The target is an ASCH domain-containing protein from Actinomycetes: MQDLSDTPSGRELNTRKPYLRLISEGTKTVDVRVGSPGVRTIAAGQDLTFVAGTQSVRTRVKRVSEYASFEAMLDREESHAIGGSLCSSRGQLLAVIRSIFPADQERLGVLAIEIERI

The starting nanobody, numbered sequentially along its chain, is: QVQLVESGGGSVQPGGSLRLSCVVSGYTSSVYVTGWFRQVPGKGLEWVSGISRSSGRTYYADSVKGRFTISQDNAKNTVYLQMNSLKPEDTAMYYCAADASSPGSLDDVVYWGKGTQVTVSS

A model of the two together, with the target as the first chain:
Amino acid sequence: MQDLSDTPSGRELNTRKPYLRLISEGTKTVDVRVGSPGVRTIAAGQDLTFVAGTQSVRTRVKRVSEYASFEAMLDREESHAIGGSLCSSRGQLLAVIRSIFPADQERLGVLAIEIERI
Amino acid sequence: QVQLVESGGGSVQPGGSLRLSCVVSGYTSSVYVTGWFRQVPGKGLEWVSGISRSSGRTYYADSVKGRFTISQDNAKNTVYLQMNSLKPEDTAMYYCAADASSPGSLDDVVYWGKGTQVTVSS
Repeated sequence: MQDLSDTPSGRELNTRKPYLRLISEGTKTVDVRVGSPGVRTIAAGQDLTFVAGTQSVRTRVKRVSEYASFEAMLDREESHAIGGSLCSSRGQLLAVIRSIFPADQERLGVLAIEIERI
Repeated sequence: QVQLVESGGGSVQPGGSLRLSCVVSGYTSSVYVTGWFRQVPGKGLEWVSGISRSSGRTYYADSVKGRFTISQDNAKNTVYLQMNSLKPEDTAMYYCAADASSPGSLDDVVYWGKGTQVTVSS
């Protein structure tokens, strides 16, 4: 079971290996989530560790921005910061995001979490 | 699984108070954050408040800060939302929701209650 700490000193989030690599490289600086109760505890200044299998990357949250929809978020956030070389176009990125978050989860709100590797 | 049952809704005049309760049952040790959302018919969900089971740290939307207080009694597996200085715009269906980790899962699972109605009107 993953231990999800909500203290200022740390929090862990699962991601996929290709996105973990992008975070490690510094090209992915924005992580997109829906506003579930747990995600709503993430705040600027908090440490945030991304995990994929046995690999992890430590980051610090710089900003959390809320949007009403994935489309509204993509109007304001840079696609390259989210998907890097994997999903750099808006349309491609939107399709990937909707494949990750099942229908109706968008209603929880969309959070763009800006991170920097530490 | 985790089940959530809300209670404590009702009708109150502006300026009044209500306390909502959310009883959490089932695999309660897997719950790490319980919170409240609300919905006005025909509108989207609005996040209201949350509380960490382990740390007790509380979180509030700006629209309710200073008026609402979330708390928990883990011995009773119950989360409370004390709502003071209620306004007509607080009228909504209030839902309890919990983030839980499933054994072996990489993603959190969110469970929902059926909701309890809060009506603030003269």

All structures and outcomes here are computer predictions, untested by experiment.

The first candidate changes binder serine 52 to histidine, arginine 57 to asparagine and aspartate 99 to leucine. Ser52 hydrogen bonds to target Asp6, which Arg57 only grazes. Asp99, in CDR3, rests against target Pro37 and hydrogen bonds to Ser36 and the Gly38 backbone. The predicted verdict is sharply reduced binding. No reliable pose emerges, perhaps because leucine cannot make aspartate's hydrogen bonds. The starting design remains the template, the best so far and the base for further mutations.

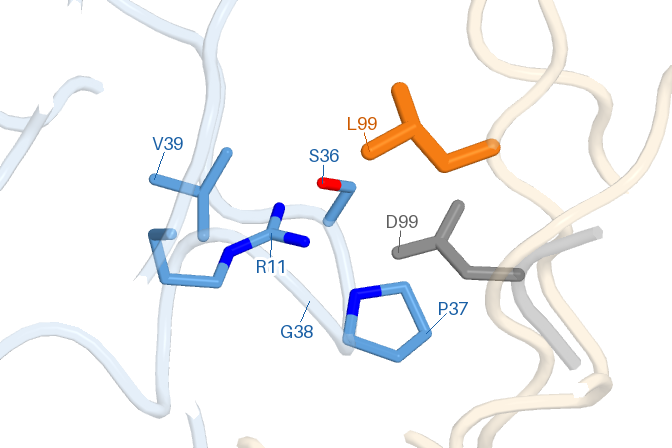
Aspartate 99 to leucine, old side chain gray and new orange, with target Ser36, Pro37 and Gly38 in blue. These views use one predicted model apiece and draw its polar contacts as dashes; the text follows the consensus of the predictions, so the two can differ.

Next come valine 33 to methionine in CDR1, and alanine 98 to leucine and leucine 106 to histidine in CDR3. Val33 touches target Pro37, Gly38 and Thr41, Ala98 grazes Pro37, and Leu106 meets target Asn14. The modelled outcome is a less stable complex. Met33 loses Thr41, Leu98 makes no lasting contact, and His106 meets target Arg16. The pose shifts, possibly to accommodate the added bulk, and binder Tyr32 loses its contacts.

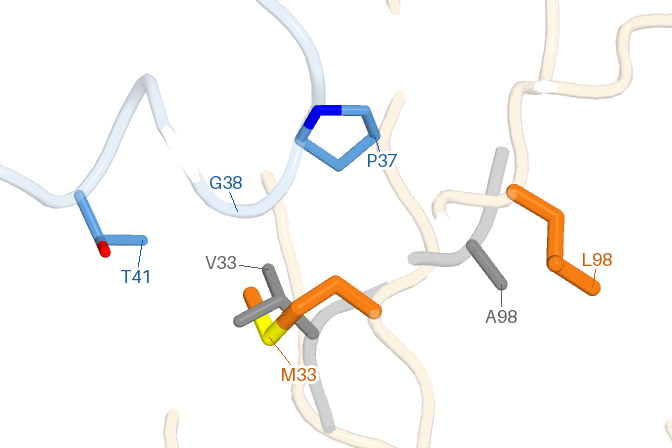
Valine 33 to methionine and alanine 98 to leucine, with target Pro37, Gly38 and Thr41.

Glycine 104 to tyrosine alters a CDR3 residue with no steady target contact. With it in place, predicted binding is weaker than for the template. Tyrosine finds no partner either, so the contacts offer no explanation; the loop may need glycine's backbone freedom.

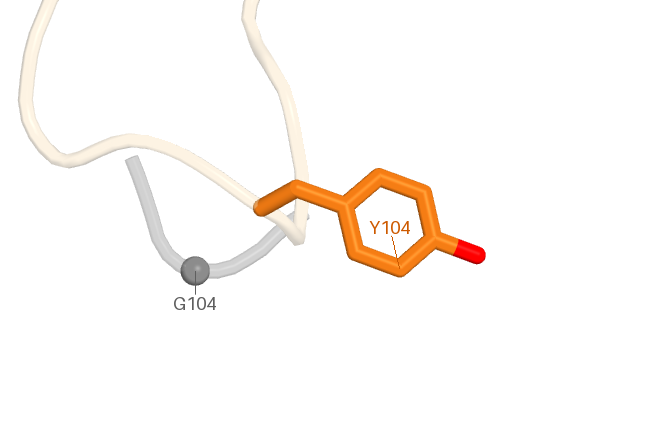
Glycine 104 to tyrosine, with the old binder overlaid on the new pose.

Another candidate combines tyrosine 32 to arginine, serine 101 to isoleucine and serine 105 to proline. Tyr32 hydrogen bonds to target Arg11 and touches Gly38, Ser101 meets target Met1, and Ser105 grazes target Asn14. No effect on affinity is expected, and the template stays. Ile101 keeps the Met1 contact, Pro105 has no steady partner, and Arg32 lies against Arg11, an apparently tolerated pairing of like charges.

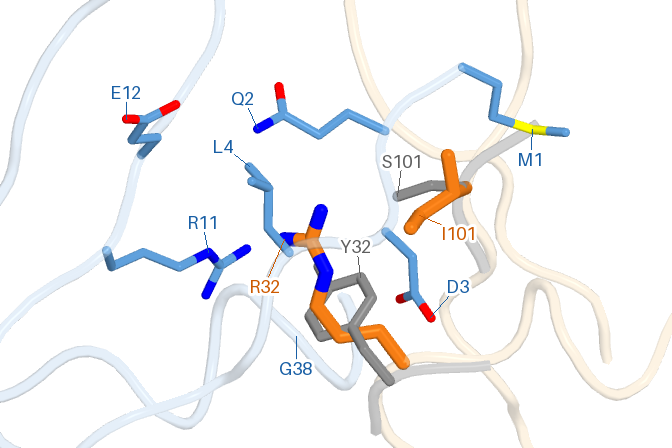
Tyrosine 32 to arginine and serine 101 to isoleucine, with target Met1, Arg11 and Gly38.

Now take serine 52 to lysine and serine 55 to glycine in CDR2, with aspartate 107 to asparagine in CDR3. Both serines hydrogen bond to target Asp6, while Asp107 grazes target Asn14. Computationally, this candidate binds more favorably than the template and replaces it. Lys52 forms a salt bridge with Asp6 and touches target Thr41, while Gly55 lets go. Asn107 hydrogen bonds to the target Ile100 backbone and meets Phe101. Binder Leu106 also reaches Ile100 and gains a backbone hydrogen bond to target Arg33. Either the charge pairing or the better seated CDR3 could be responsible.

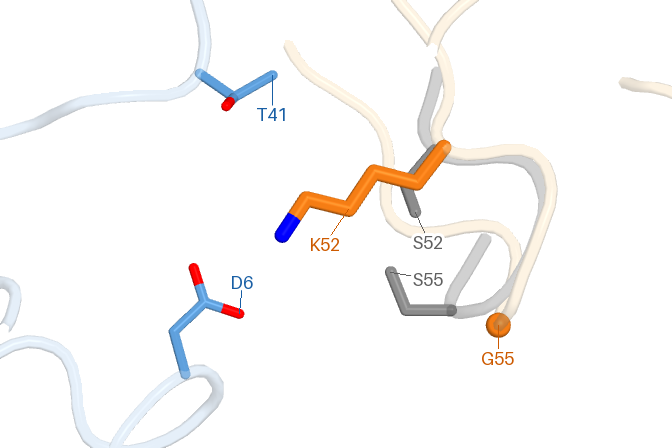
Serine 52 to lysine and serine 55 to glycine, with target Asp6 and Thr41.

Valine 33 to alanine trims the side chain facing Pro37, Gly38 and Thr41 on a target helix. Predicted affinity is improved, and this becomes the template. Ala33 touches only Pro37, and binder Asn107 loses its hydrogen bond. The contacts do not explain the gain, but a smaller residue may fit more easily against the helix.

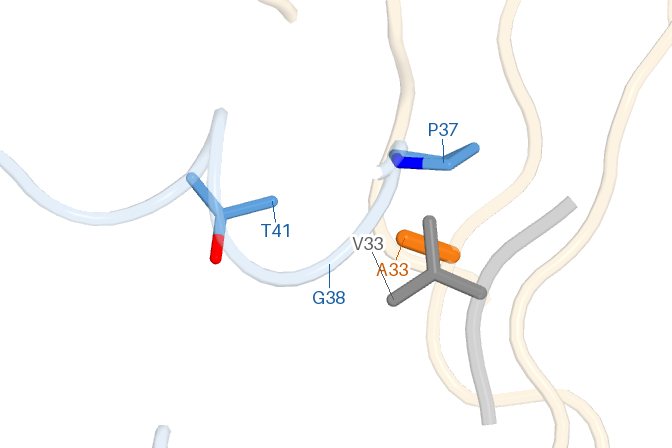
Valine 33 to alanine, with target Pro37, Gly38 and Thr41.

Tyrosine 32 to serine, lysine 52 to phenylalanine and serine 105 to tyrosine follow. In this template, Tyr32 rests on target Arg11 and Gly38, Lys52 touches only target Thr41, and the Ser105 backbone hydrogen bonds to target Asn14. The computed verdict is reduced binding. Ser32 meets target Leu4, Phe52 spreads across target Leu4, Asp6, Gly38 and Thr41, and Tyr105 reaches target Gln2 and Pro102. The shifted pose adds polar contacts, but binder Asp99 loses packing and Leu106 loses its bond to target Arg33, which may matter more.

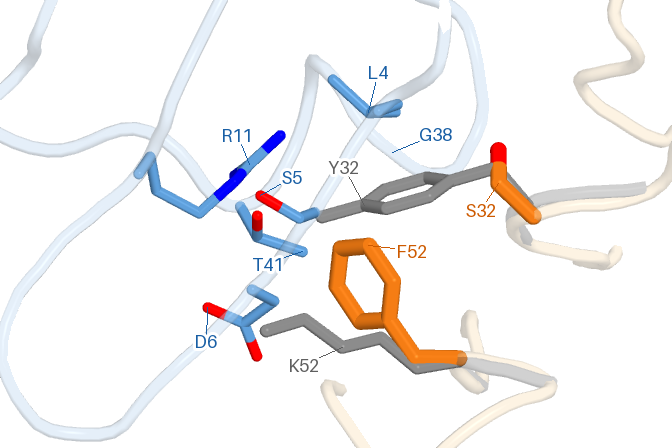
Lysine 52 to phenylalanine and tyrosine 32 to serine near target Leu4, Asp6 and Thr41, with the old binder overlaid on the new pose.

The next mutations are tyrosine 32 to isoleucine, alanine 97 to tyrosine and valine 110 to serine. Tyr32 lies against target Arg11 and Gly38; in CDR3, Ala97 skims target Pro37 and Val110 rests on it. The predicted outcome is a severely destabilized complex. Without a trustworthy pose, crowding by the much larger Tyr97 is only a guess.

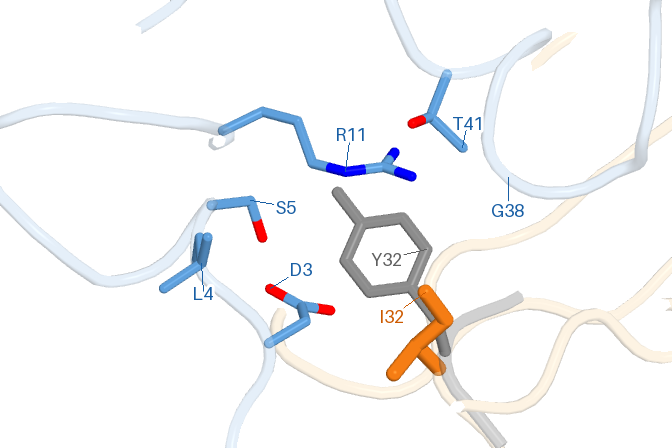
Tyrosine 32 to isoleucine, superposed on the earlier pose, with target Arg11 and Gly38.

Serine 105 to tyrosine now appears alone, where the binder backbone bonds to target Asn14. With it in place, modelled binding is far weaker than for the template. The bond survives, and binder Ala97 replaces Val110 against target Pro37. Such modest changes leave the large penalty unexplained.

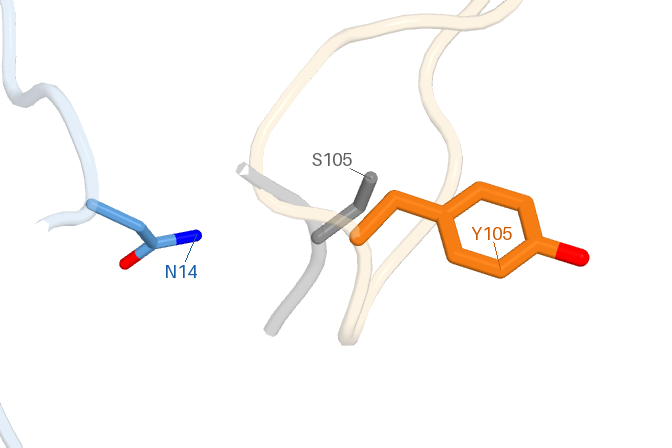
Serine 105 to tyrosine, with target Asn14.

Leucine 106 to asparagine changes a residue nestled among target Asn14, Thr15, Arg16 and Ile100, its backbone bonded to target Arg33. The expected effect on affinity is detrimental. Asn106 merely brushes Asn14, and binder Asn107 loses target Phe101. This site probably needs a nonpolar side chain to hold the loop down.

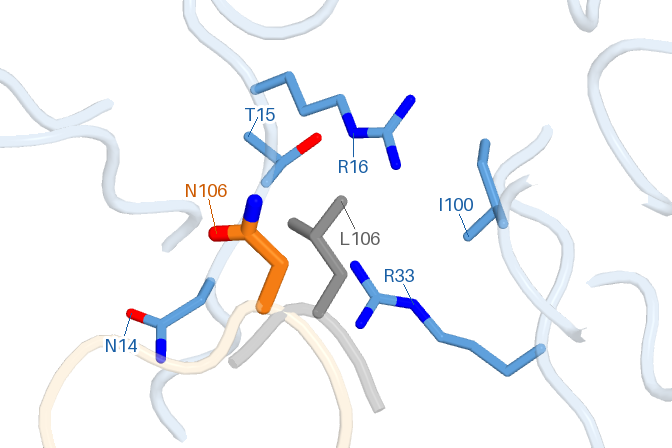
Leucine 106 to asparagine, with target Asn14, Thr15, Arg16 and Ile100.

Lysine 52 to serine comes with aspartate 99 to leucine and leucine 106 to glutamate. On the target, the old residues contact Thr41, the Ser36 to Gly38 stretch, and the patch around Ile100, respectively. Computationally, this candidate binds very unfavorably compared with the template. Its pose is uncertain. Removing a hydrogen bonding group at 99 and putting charge at 106 could both hurt.

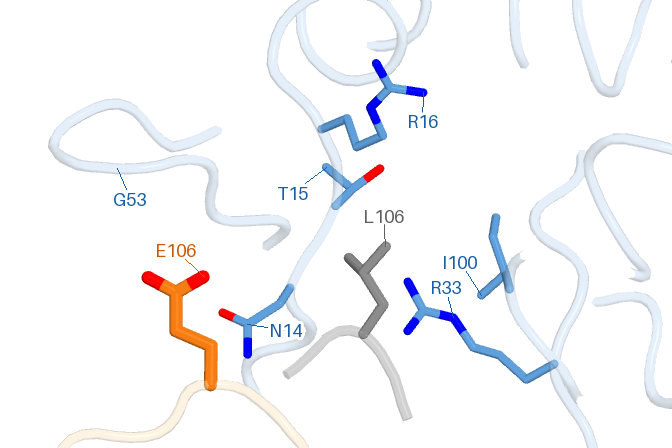
Leucine 106 to glutamate, superposed on the earlier pose, with target Arg16, Arg33 and Ile100.

Proline 103 to isoleucine replaces a CDR3 residue with no lasting target contact. Predicted affinity is essentially unaltered, so the template stays. Ile103 only skims target Asn14, suggesting that this side chain contributes little to the interface.

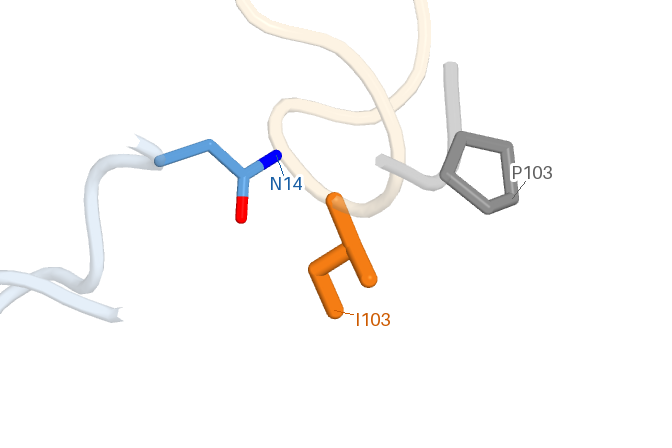
Proline 103 to isoleucine near target Asn14, with the old binder overlaid on the new pose.

Consider tyrosine 32 to glutamine, threonine 34 to tryptophan and glycine 104 to leucine. Tyr32 contacts target Arg11 and Gly38, while Thr34 and Gly104 just reach target Pro37 and Asn14, respectively. The predicted verdict is greatly reduced binding. Gln32 hydrogen bonds to Arg11 and the binder Ser102 backbone to Asn14, while Trp34 and Leu104 remain marginal. The contacts do not account for the drop; the bulky replacements may strain the nanobody itself.

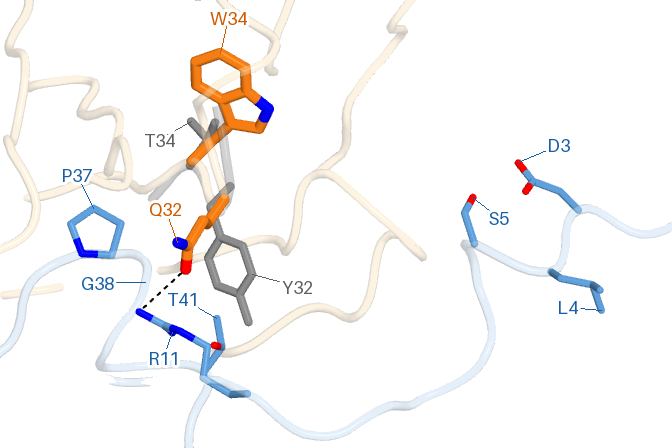
Tyrosine 32 to glutamine and threonine 34 to tryptophan, with target Arg11, Pro37 and Gly38.

Another candidate carries serine 29 to asparagine, tyrosine 32 to lysine and aspartate 99 to asparagine. Ser29 has no steady partner, Tyr32 leans on target Arg11 and Gly38, and Asp99 bonds to target Ser36 and Gly38. The modelled outcome is a much less stable complex, with no dependable pose. Aspartate's charge may suit the exposed backbone amides at the start of the target helix better than neutral asparagine, though Lys32 could also repel Arg11.

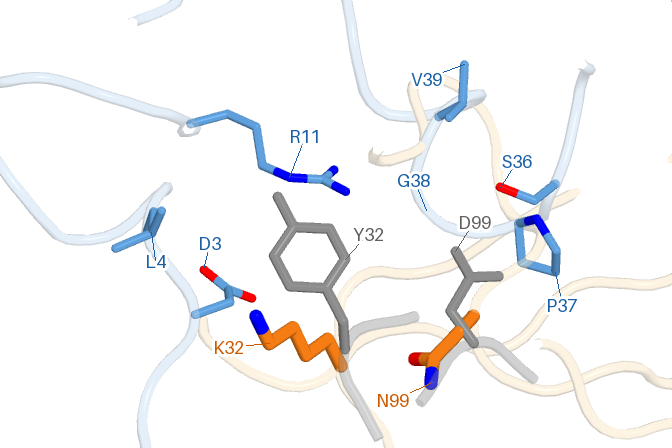
Aspartate 99 to asparagine and tyrosine 32 to lysine, superposed on the earlier pose, with target Arg11, Ser36 and Gly38.

Next are tyrosine 32 to asparagine, serine 105 to tyrosine and leucine 106 to isoleucine. Tyr32 touches target Arg11 and Gly38, Ser105 bonds to target Asn14, and Leu106 sits among target Asn14, Thr15, Arg16 and Ile100. With these in place, predicted binding is stronger, making this the template. Asn32 nearly disengages, Tyr105 keeps the backbone bond, and Ile106 retains leucine's contacts except Asn14. The binder Ser102 backbone gains a bond to Asn14, while Asp99 and Val110 lose some packing. Since Tyr105 alone is strongly unfavorable, its effect seems to depend on its companions, perhaps through branched Ile106 reseating the loop.

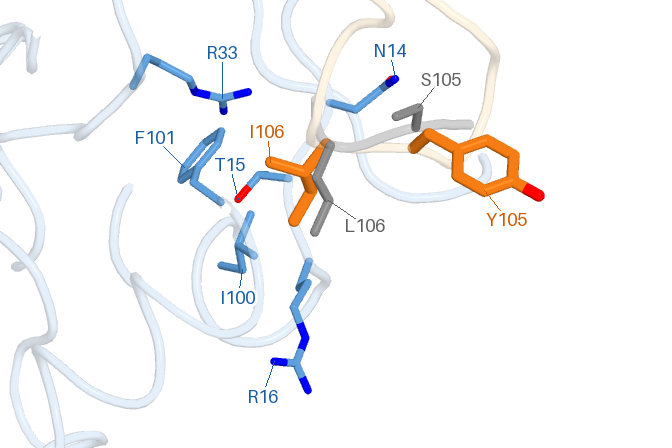
Leucine 106 to isoleucine and serine 105 to tyrosine, with target Asn14, Arg16, Arg33 and Ile100.

Lysine 52 to aspartate is then combined with proline 103 to isoleucine and glycine 104 to tyrosine. Lys52 rests on target Thr41, and the other two brush target Asn14. The expected effect on affinity is severely detrimental. Asp52 hardly reaches Thr41, and Ile103 and Tyr104 make no steady contact. Binder residues 102, 105 and 106 lose their existing backbone bonds, although Ile106 finds a new one to Asn14. Losing Gly104 may distort the loop, and the shorter side chain at 52 may add to the cost.

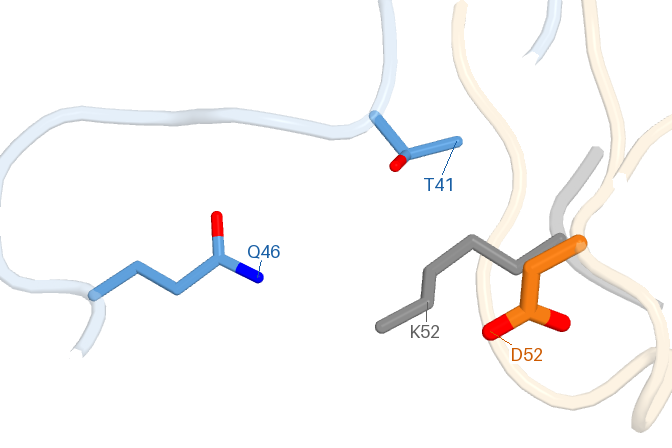
Lysine 52 to aspartate, with target Thr41 and Gln46.

The best design, predicted to bind far better than the start, carries Asn32, Ala33, Lys52, Gly55, Tyr105, Ile106 and Asn107: QVQLVESGGGSVQPGGSLRLSCVVSGYTSSVNATGWFRQVPGKGLEWVSGIKRSGGRTYYADSVKGRFTISQDNAKNTVYLQMNSLKPEDTAMYYCAADASSPGYINDVVYWGKGTQVTVSS

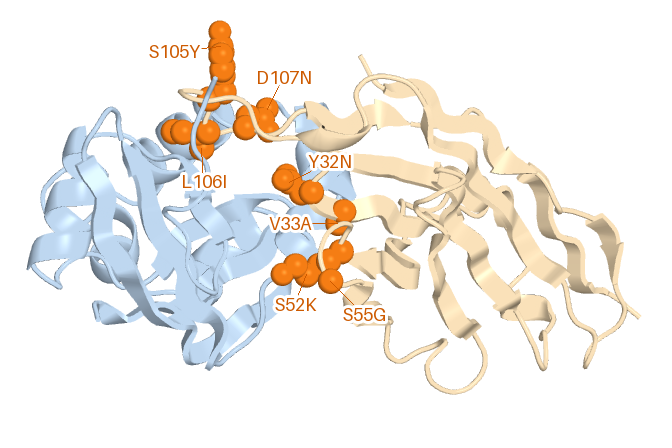
The final complex, target pale blue and binder pale orange, with side chains that differ from the start as orange spheres.

The predictions favor a binder anchored through CDR3. At binder position 99 they favor aspartate, bonded to target Ser36 and the Gly38 backbone; every candidate replacing it loses a reliable pose, though none changes it alone. At 106 they favor leucine or isoleucine against target Thr15, Arg16 and Ile100, with the loop backbone bonded to target Asn14 and Arg33. Nearby in the best design, Asn107 meets target Phe101 and Asp108 pairs with target Arg11.

Along the target helix, the predictions favor small Ala33 against Pro37, with binder Lys52 and Tyr59 on target Thr41. The unmutated framework supplies large nonpolar residues: Phe37 and Trp112 on target Leu108, Leu45 on target Arg107, and Trp47 on target Arg40. Binder positions 32 and 103 appear more permissive, while tyrosine at 105 is favored only alongside Asn32 and Ile106. The changes to avoid, on these predictions, are polar or charged residues at 106, large replacements for Gly104 and, less certainly, extra bulk at 33, 34, 97 or 98.